# Designing an antibody Fv against HisH

The target was HisH from Pseudomonadota, the glutamine-hydrolysing subunit of imidazole glycerol phosphate synthase. The site lay mostly on loops, with adjoining stretches of helix and strand.

Target sequence: MNIGVLNYGMGNIKSVLNAIDAVGYDAHVVAAAEQLAELTHLIIPGVGAFGNAMANLASAALLEAIHDHVQQGRPLMGVCLGMQLLATQGEEGGVNAGLDLIPGVVRHLEVDAPVPHVGWNALIHHQEHPIFQGVKKHVDFYFVHSYYFAAQDRRHVIAETEYGASFPVVVGRDNIVGVQFHPEKSQDNGLKILENFCEWDGRC

Starting Fv: VH: EVQLVQSGAEVKKPGESLKISCKASGYDFTDYFMGWVRQMPGKGLEWMGIIVPADLKTRYSPSFQGQVTISADKSISTAYLQWSSLKASDTAMYYCARGDILDFDMDYWGQGTLVTVSS VL: DIQMTQSPSSLSASVGDRVTITCQASQDVLRDLNWYQQKPGKAPKLLIYDADDLHTGVPSRFSGSGSGTDFTLTISSLQPEDIATYYCQQSRSSPSFTFGQGTKVEIK

Predicted complex (target, then binder):
């Protein structure tokens, strides 16, 4: 088993590594395309702007390697910014192409509530997924974001949250899953999400 | 440049109400949460609770739930700690501190507000 | 709530001595542990976050180590200005970011 956490210059790597270590798995930082080719599981973390993230991925020549990982049926998880990058495109900092792994557009939250969405919030589950095995319904996860993943296909929406409106916060397709919340900051329930991902073979 | 300036010392009697303040400057108030910490005379630090600036929701330590009210006014970058009916056991130093919304470390603290409650 | 137990509760050492303070969590807190210094009559100041990362402006004689349930703050060469009470705090279990009971450090 070879679990990689991608360093593409958008941070939040140490906390994710520490959380994976705590659930009994070894993960390591990867930053080059040849390192991705050896992985069984890939985690794309990060915080910050969609456009900067995509520019960093392109300049590090990581786009093809990420797509190759997915094409070989190997599990991929996007966390916070990393979830958003799974989309077709994003509107933060201008219109930028995403990884185009799950059809959709990342848009600014336009809700009757303060933005950014910062704090603890529960999920509205629409579908089962292996990452939620052993996780109780209605538990809280930690969110910090101003943009959300407007999924094109409702079949890819695993869970939403309520914050002035309902919007997707967990998306998934085949061996790809994304979470808008920070599992590494969501206490034991977040640790369980990461443990479940590490144990997932990419099949639903 | 980051400053948290708390309201002055208070001398109160049991049963009186009190609202103390913590005014933030030098940063965007909504980028950090604000926490409150109690220090009873000669004792250590006790975490009381936080307010999340974006939605003004509060989360309390269990021993302080229902005992105090934490609030904020974003328009003046000010957080508050409030008692509806003080007890002598509320005599303490009270600190506000800002916390990183991602890592939760408390990097700047107010100077403290001494609250004395005696018959 | 996660209980944080510091040891010793107080100590007295000479200038230049190595000082070690321990902190034990009742549950696994990963590396979500901070150290604070509170000088007499002053508000606390952050020294170390994430178990071993020095906060900006903290002298390099301070260091942190540990993970899980057992953590250590070390002062490699005690200085007169280090007279203070030191607190650990877990930042793992919101909203109860509990503190240790404190360790008072004095100069002989």

Binder residues are marked HC (heavy chain) or LC (light chain), and unmarked residues belong to the target. Numbering is sequential along each chain and follows no antibody scheme. Every structure here, and every gain, loss or lack of change, was a computational estimate rather than a measurement.

At the start, CDR-H2 lay along P114, V118 and W120, and CDR-H3 reached Y142 and K185. The light chain faced the helix bearing K14 and N18, as well as the region around Q187. Each round was built on and compared with the template, the best design up to that point.

## The heavy chain at Y142 and the P114 loop

Round 1 combined HC F104->Y with LC D50->Y, and predicted affinity was much lower. HC F104 had rested against Y142, while LC D50 only grazed K14. The variant could not be placed reliably on the target, so it was unclear whether the added hydroxyl or the bulkier light-chain residue was responsible.

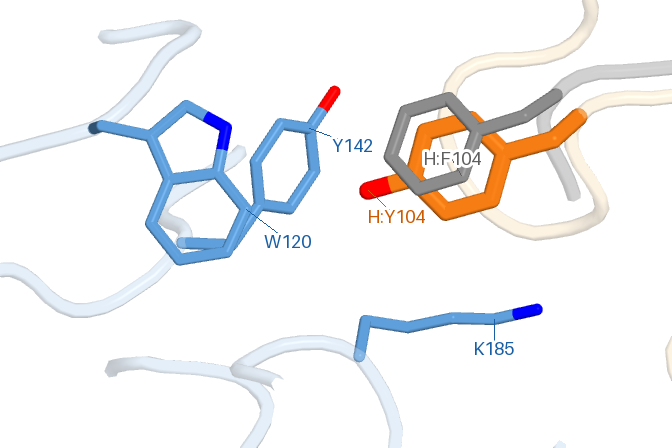
HC F104->Y near W120, Y142 and K185, with the old side chain in gray, the new one in orange and target residues in blue. In every panel, a dashed line is a polar contact in that particular model; the text counts only contacts that most of the models share.

In round 2, HC A54->L, HC F104->L and LC S93->I together sharply reduced predicted binding. HC A54 had just brushed P114, P116 and V118, and LC S93 had just brushed Q187. The replacements enlarged both and removed the ring beside Y142, but the modelled complex was too uncertain to separate their effects.

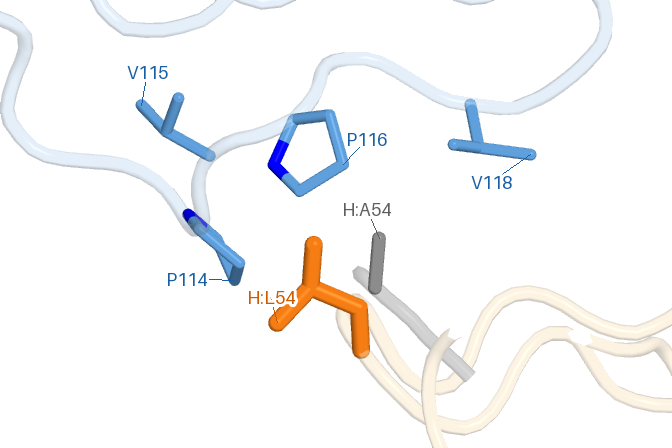
HC A54->L laid onto the template's pose, near P114, V115, P116 and V118.

Round 3 paired HC D55->I with LC D50->Y and was expected to hurt. HC D55 had touched P114 and Y163, and both replacements traded a small acid for a larger, less polar group. No dependable binding geometry emerged to show which mattered.

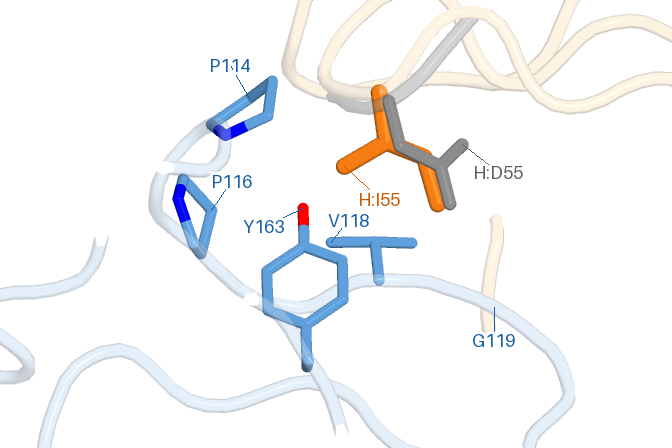
HC D55->I laid onto the template's pose, near P114, V118 and Y163.

Round 4 tested HC F104->L alone, and predicted affinity was lower. The new contacts could not be trusted, but leucine lacks the flat face that phenylalanine had offered Y142. This suggested that hydrophobicity alone was not enough here.

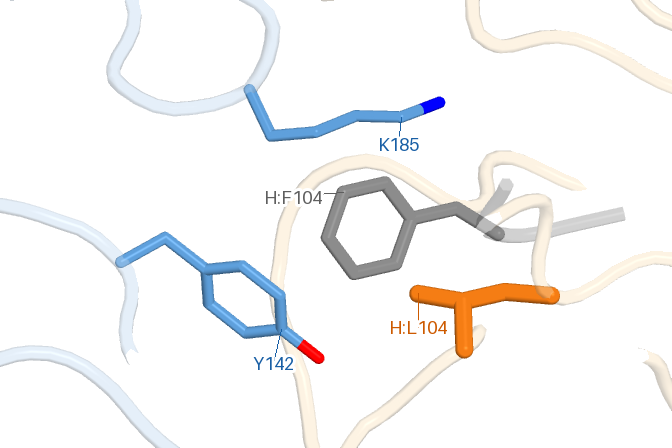
HC F104->L near Y142 and K185.

With HC D55->R in round 5, predicted binding was greatly reduced. There was again no credible pose. A long, positive side chain may have fitted poorly where the short aspartate had sat against P114 and Y163. The starting design remained the template.

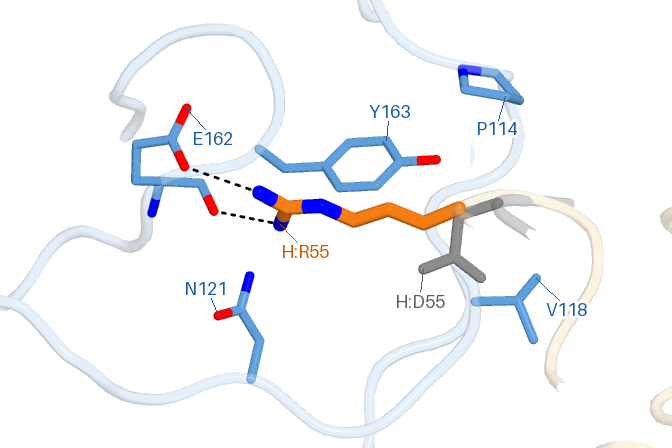
HC D55->R near P114, V118, E162 and Y163.

Round 6 brought in HC A54->I and HC L102->F, and predicted binding improved. The isoleucine lay against P114, V115 and P116, a nonpolar stretch that alanine had scarcely reached. The phenylalanine kept leucine's contacts with H182 and K185, including the backbone hydrogen bond to K185, and added N12 and V47. HC F33 also met W120 and Y142, although HC D55 lost Y163 and LC R92 lost L191. Fuller packing probably explained the gain, and both replacements entered the template without either being tested alone.

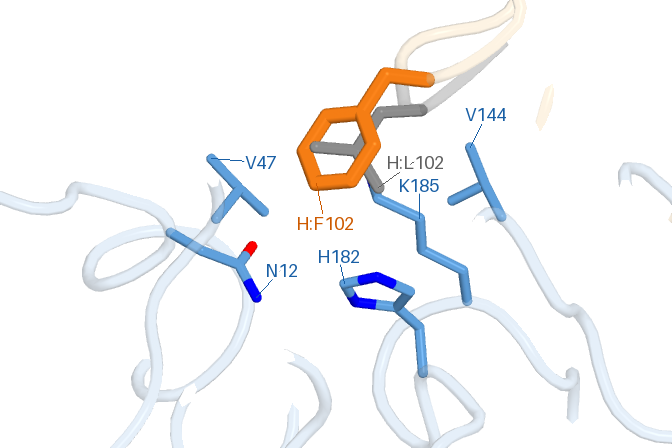
HC L102->F among N12, V47, V144, H182 and K185.

HC D55->N followed in round 7 and gave higher predicted affinity. The aspartate had by then touched only P114, whereas asparagine also reached Y163 and formed a hydrogen bond to the backbone of V118. Its amide is similar in size but can donate a hydrogen bond, which plausibly suited this loop better than isoleucine or arginine had. It was carried forward, even though HC I54 lost P114 and V115 and LC D52 lost its salt bridge with K14.

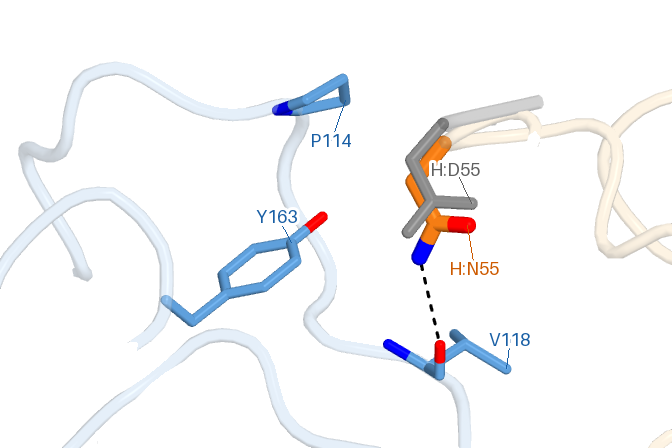
HC D55->N beside P114, V118 and Y163.

## Around W120 and D140

Round 8 made HC R59->W, HC F102->Y and LC S93->N, leaving predicted binding essentially unchanged. Tryptophan lay against G119 and W120 but gave up arginine's salt bridge with D140. Tyrosine retained V47, V144 and the backbone bond to K185 while losing its packing against that lysine, and asparagine made closer contact with Q187. Gains and losses may have cancelled, and the template stayed as it was.

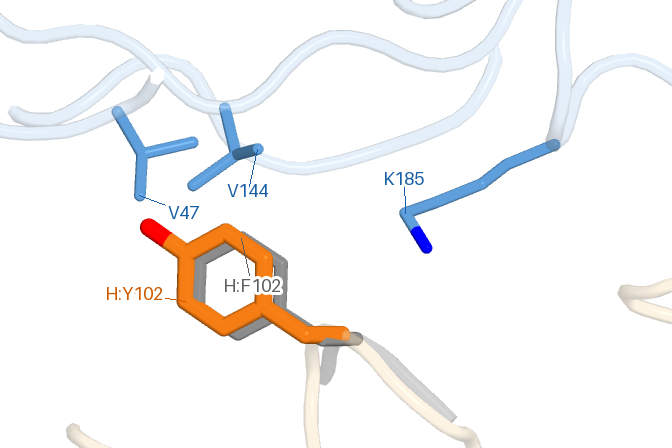
HC F102->Y near V47, V144 and K185.

Round 9 introduced HC V52->Y, HC N55->Y, HC R59->Y and LC R92->Y, and predicted affinity was far lower. The original residues had supplied packing and a hydrogen bond at V118, the D140 salt bridge, and hydrogen bonds to the backbone of E184 and Q187. So many rings may have crowded the interface, but without a reliable pose none could be singled out.

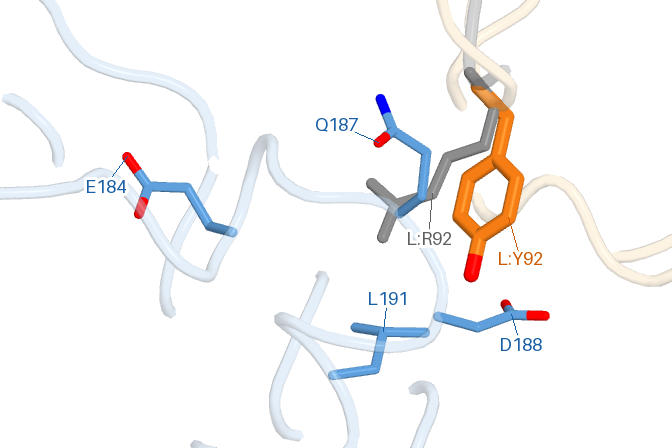
LC R92->Y laid onto the template's pose, near E184, Q187, D188 and L191.

The lone replacement in round 10, HC R59->Q, was expected to hurt. Glutamine still touched W120 but could not pair with the charge of D140, and HC F33 lost its own contact with W120. Salt bridges from LC D52 and LC D53 to K14, and a hydrogen bond from HC N55 to Y163, did not compensate. Arginine's value seemed to lie in serving both W120 and D140.

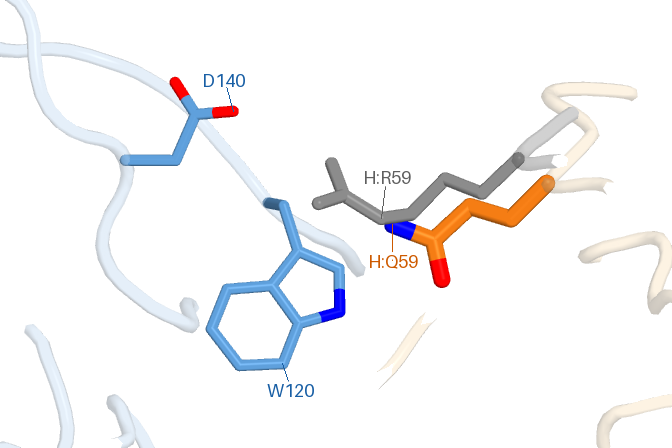
HC R59->Q beside W120 and D140.

In round 11, HC F33->Y, LC D52->G and LC S94->R lowered predicted affinity considerably. HC F33 had nestled among V118, W120 and Y142, LC S94 had hydrogen-bonded to W120, and LC D52 had been only marginally in touch with K14. Larger groups on either side of W120 may have clashed, though the model gave no trustworthy arrangement to check.

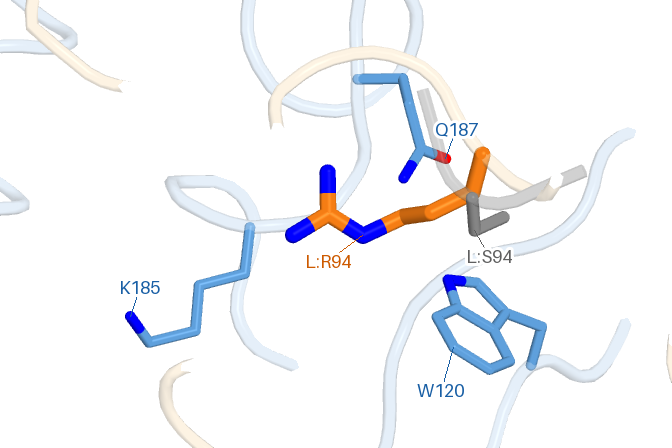
LC S94->R laid onto the template's pose, near W120, K185 and Q187.

## The K14 helix and the K185 to L191 stretch

Round 12 combined HC D105->S, LC R31->N and LC R92->F, and predicted affinity was higher. LC R31 had held a positive charge close to K14; asparagine removed that likely repulsion, touched both K14 and N18, and hydrogen-bonded to N18. At LC 92, phenylalanine exchanged arginine's hydrogen bonds for packing against Q187 and L191. HC 105 had no lasting target contact before or after.

Nearby, LC D50 gained a backbone hydrogen bond with K14 and LC D52 regained its salt bridge, while HC D103 lost its salt bridge with K185 and LC L30 left A22. All three replacements joined the template, their individual shares unknown.

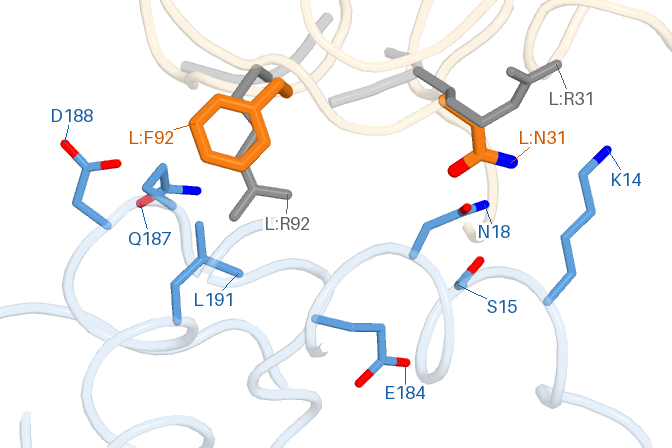
LC R92->F and LC R31->N near K14, N18, Q187 and L191.

Predicted binding improved with HC D103->T in round 13, and the threonine was kept. The aspartate had been only skimming K185, threonine made no persistent contact, and the LC D50 bond to K14 disappeared. The contacts did not explain the gain, although shedding a poorly paired charge could have lowered the cost of excluding water.

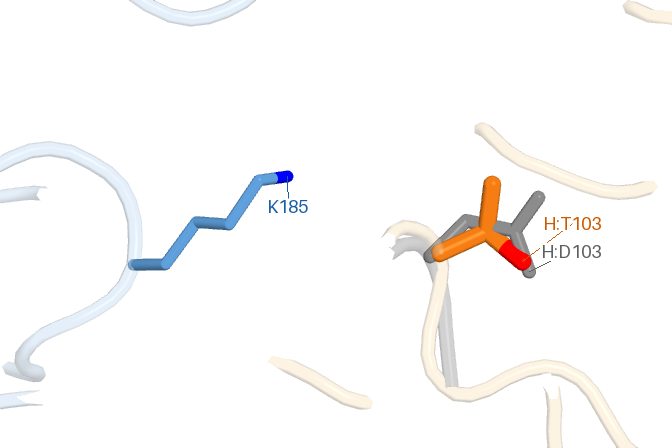
HC D103->T near K185.

Round 14 tried LC L30->F, LC N31->R and LC F92->I, which greatly reduced predicted binding. At LC 30, the ring kept L191 but shifted from N18 and A19 to A22. Arginine at LC 31 lost the hydrogen bond to N18 and restored the like charge near K14. Isoleucine at LC 92 made a backbone hydrogen bond with Q187 but no longer covered D188 or L191. Any of these could have contributed to the drop.

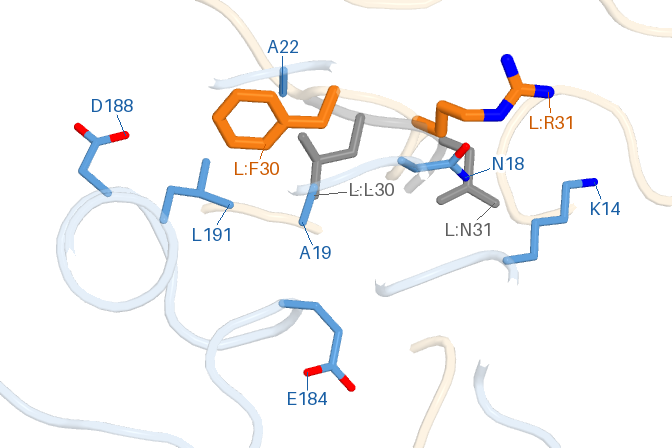
LC L30->F and LC N31->R near K14, N18, A19, A22 and L191.

## Within and beside the binding loops

HC M34->I, HC P53->V, HC G99->V and HC M106->A made up round 15 and were expected to help. None of these positions held a steady target contact before or after, and the only contact change was that LC N31 stopped packing against N18. The benefit may have come indirectly, through the shape or support of the heavy-chain loops. The set passed into the template.

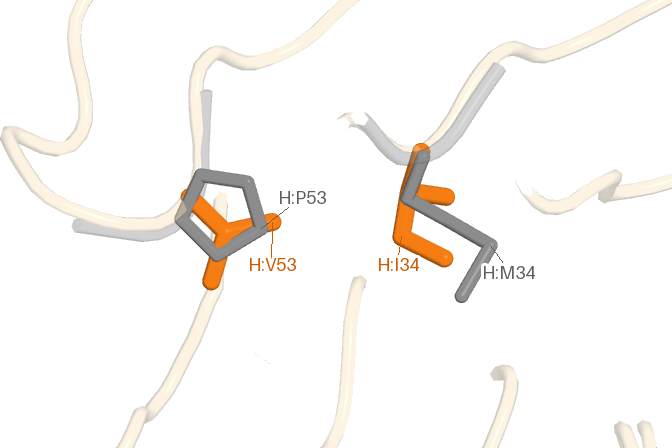
HC M34->I and HC P53->V, with no target residue close enough to be drawn.

For round 16, with HC I50->T, HC R59->Y, LC L30->F and LC S94->T, predicted affinity was much lower. Threonine at HC 50 lost isoleucine's contact with W120, and tyrosine at HC 59 kept W120 but lost the D140 salt bridge. The ring at LC 30 again traded A19 for A22, and HC N55 lost Y163. Threonine at LC 94 preserved serine's hydrogen bonds to W120 and Q187, making it the least obvious suspect.

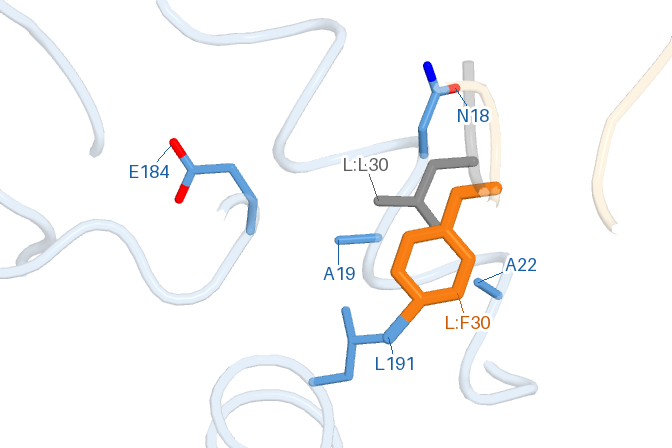
LC L30->F near N18, A19, A22 and L191.

## What the predictions favored at this site

The best design was the template from round 15. It had a confidently modelled interface and far higher predicted affinity than the starting Fv.

Final sequence: VH: EVQLVQSGAEVKKPGESLKISCKASGYDFTDYFIGWVRQMPGKGLEWMGIIVVINLKTRYSPSFQGQVTISADKSISTAYLQWSSLKASDTAMYYCARVDIFTFSADYWGQGTLVTVSS VL: DIQMTQSPSSLSASVGDRVTITCQASQDVLNDLNWYQQKPGKAPKLLIYDADDLHTGVPSRFSGSGSGTDFTLTISSLQPEDIATYYCQQSFSSPSFTFGQGTKVEIK

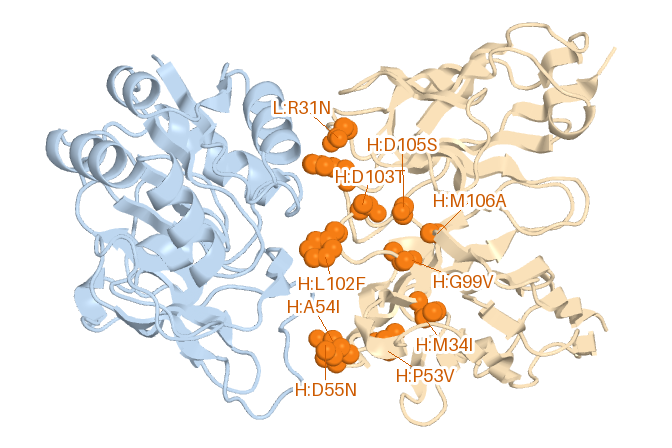
The whole final complex, with the target in pale blue, the binder in pale orange and side chains that differ from the start as orange spheres.

The predictions favored a nonpolar core over V118, W120 and Y142, supplied by HC F33, HC I50, HC V52 and HC F104. HC I54 extended it to P116 and HC F102 to V144, while backbone hydrogen bonds from HC I101 and HC F102 held Y142 and K185. On the light chain, LC L30 covered A19 and L191, and LC F92 covered Q187, D188 and L191.

Around this core, the models preferred well-matched polar groups: a small amide at HC 55 for the V118 backbone, arginine at HC 59 for D140, and neutral threonine at HC 103. The best design also had an amide at LC 31 for N18, an acid at LC 52 for K14, a small hydroxyl at LC 94 for W120 and Q187, and LC Q27 hydrogen-bonded to D188.

The clearest things to avoid, each computed to reduce binding on its own, were leucine at HC 104, arginine at HC 55 and glutamine at HC 59. Evidence from combined replacements also argued, less firmly, against a positive charge beside K14, a bulky ring at LC 30 or LC 50, and loss of packing around W120.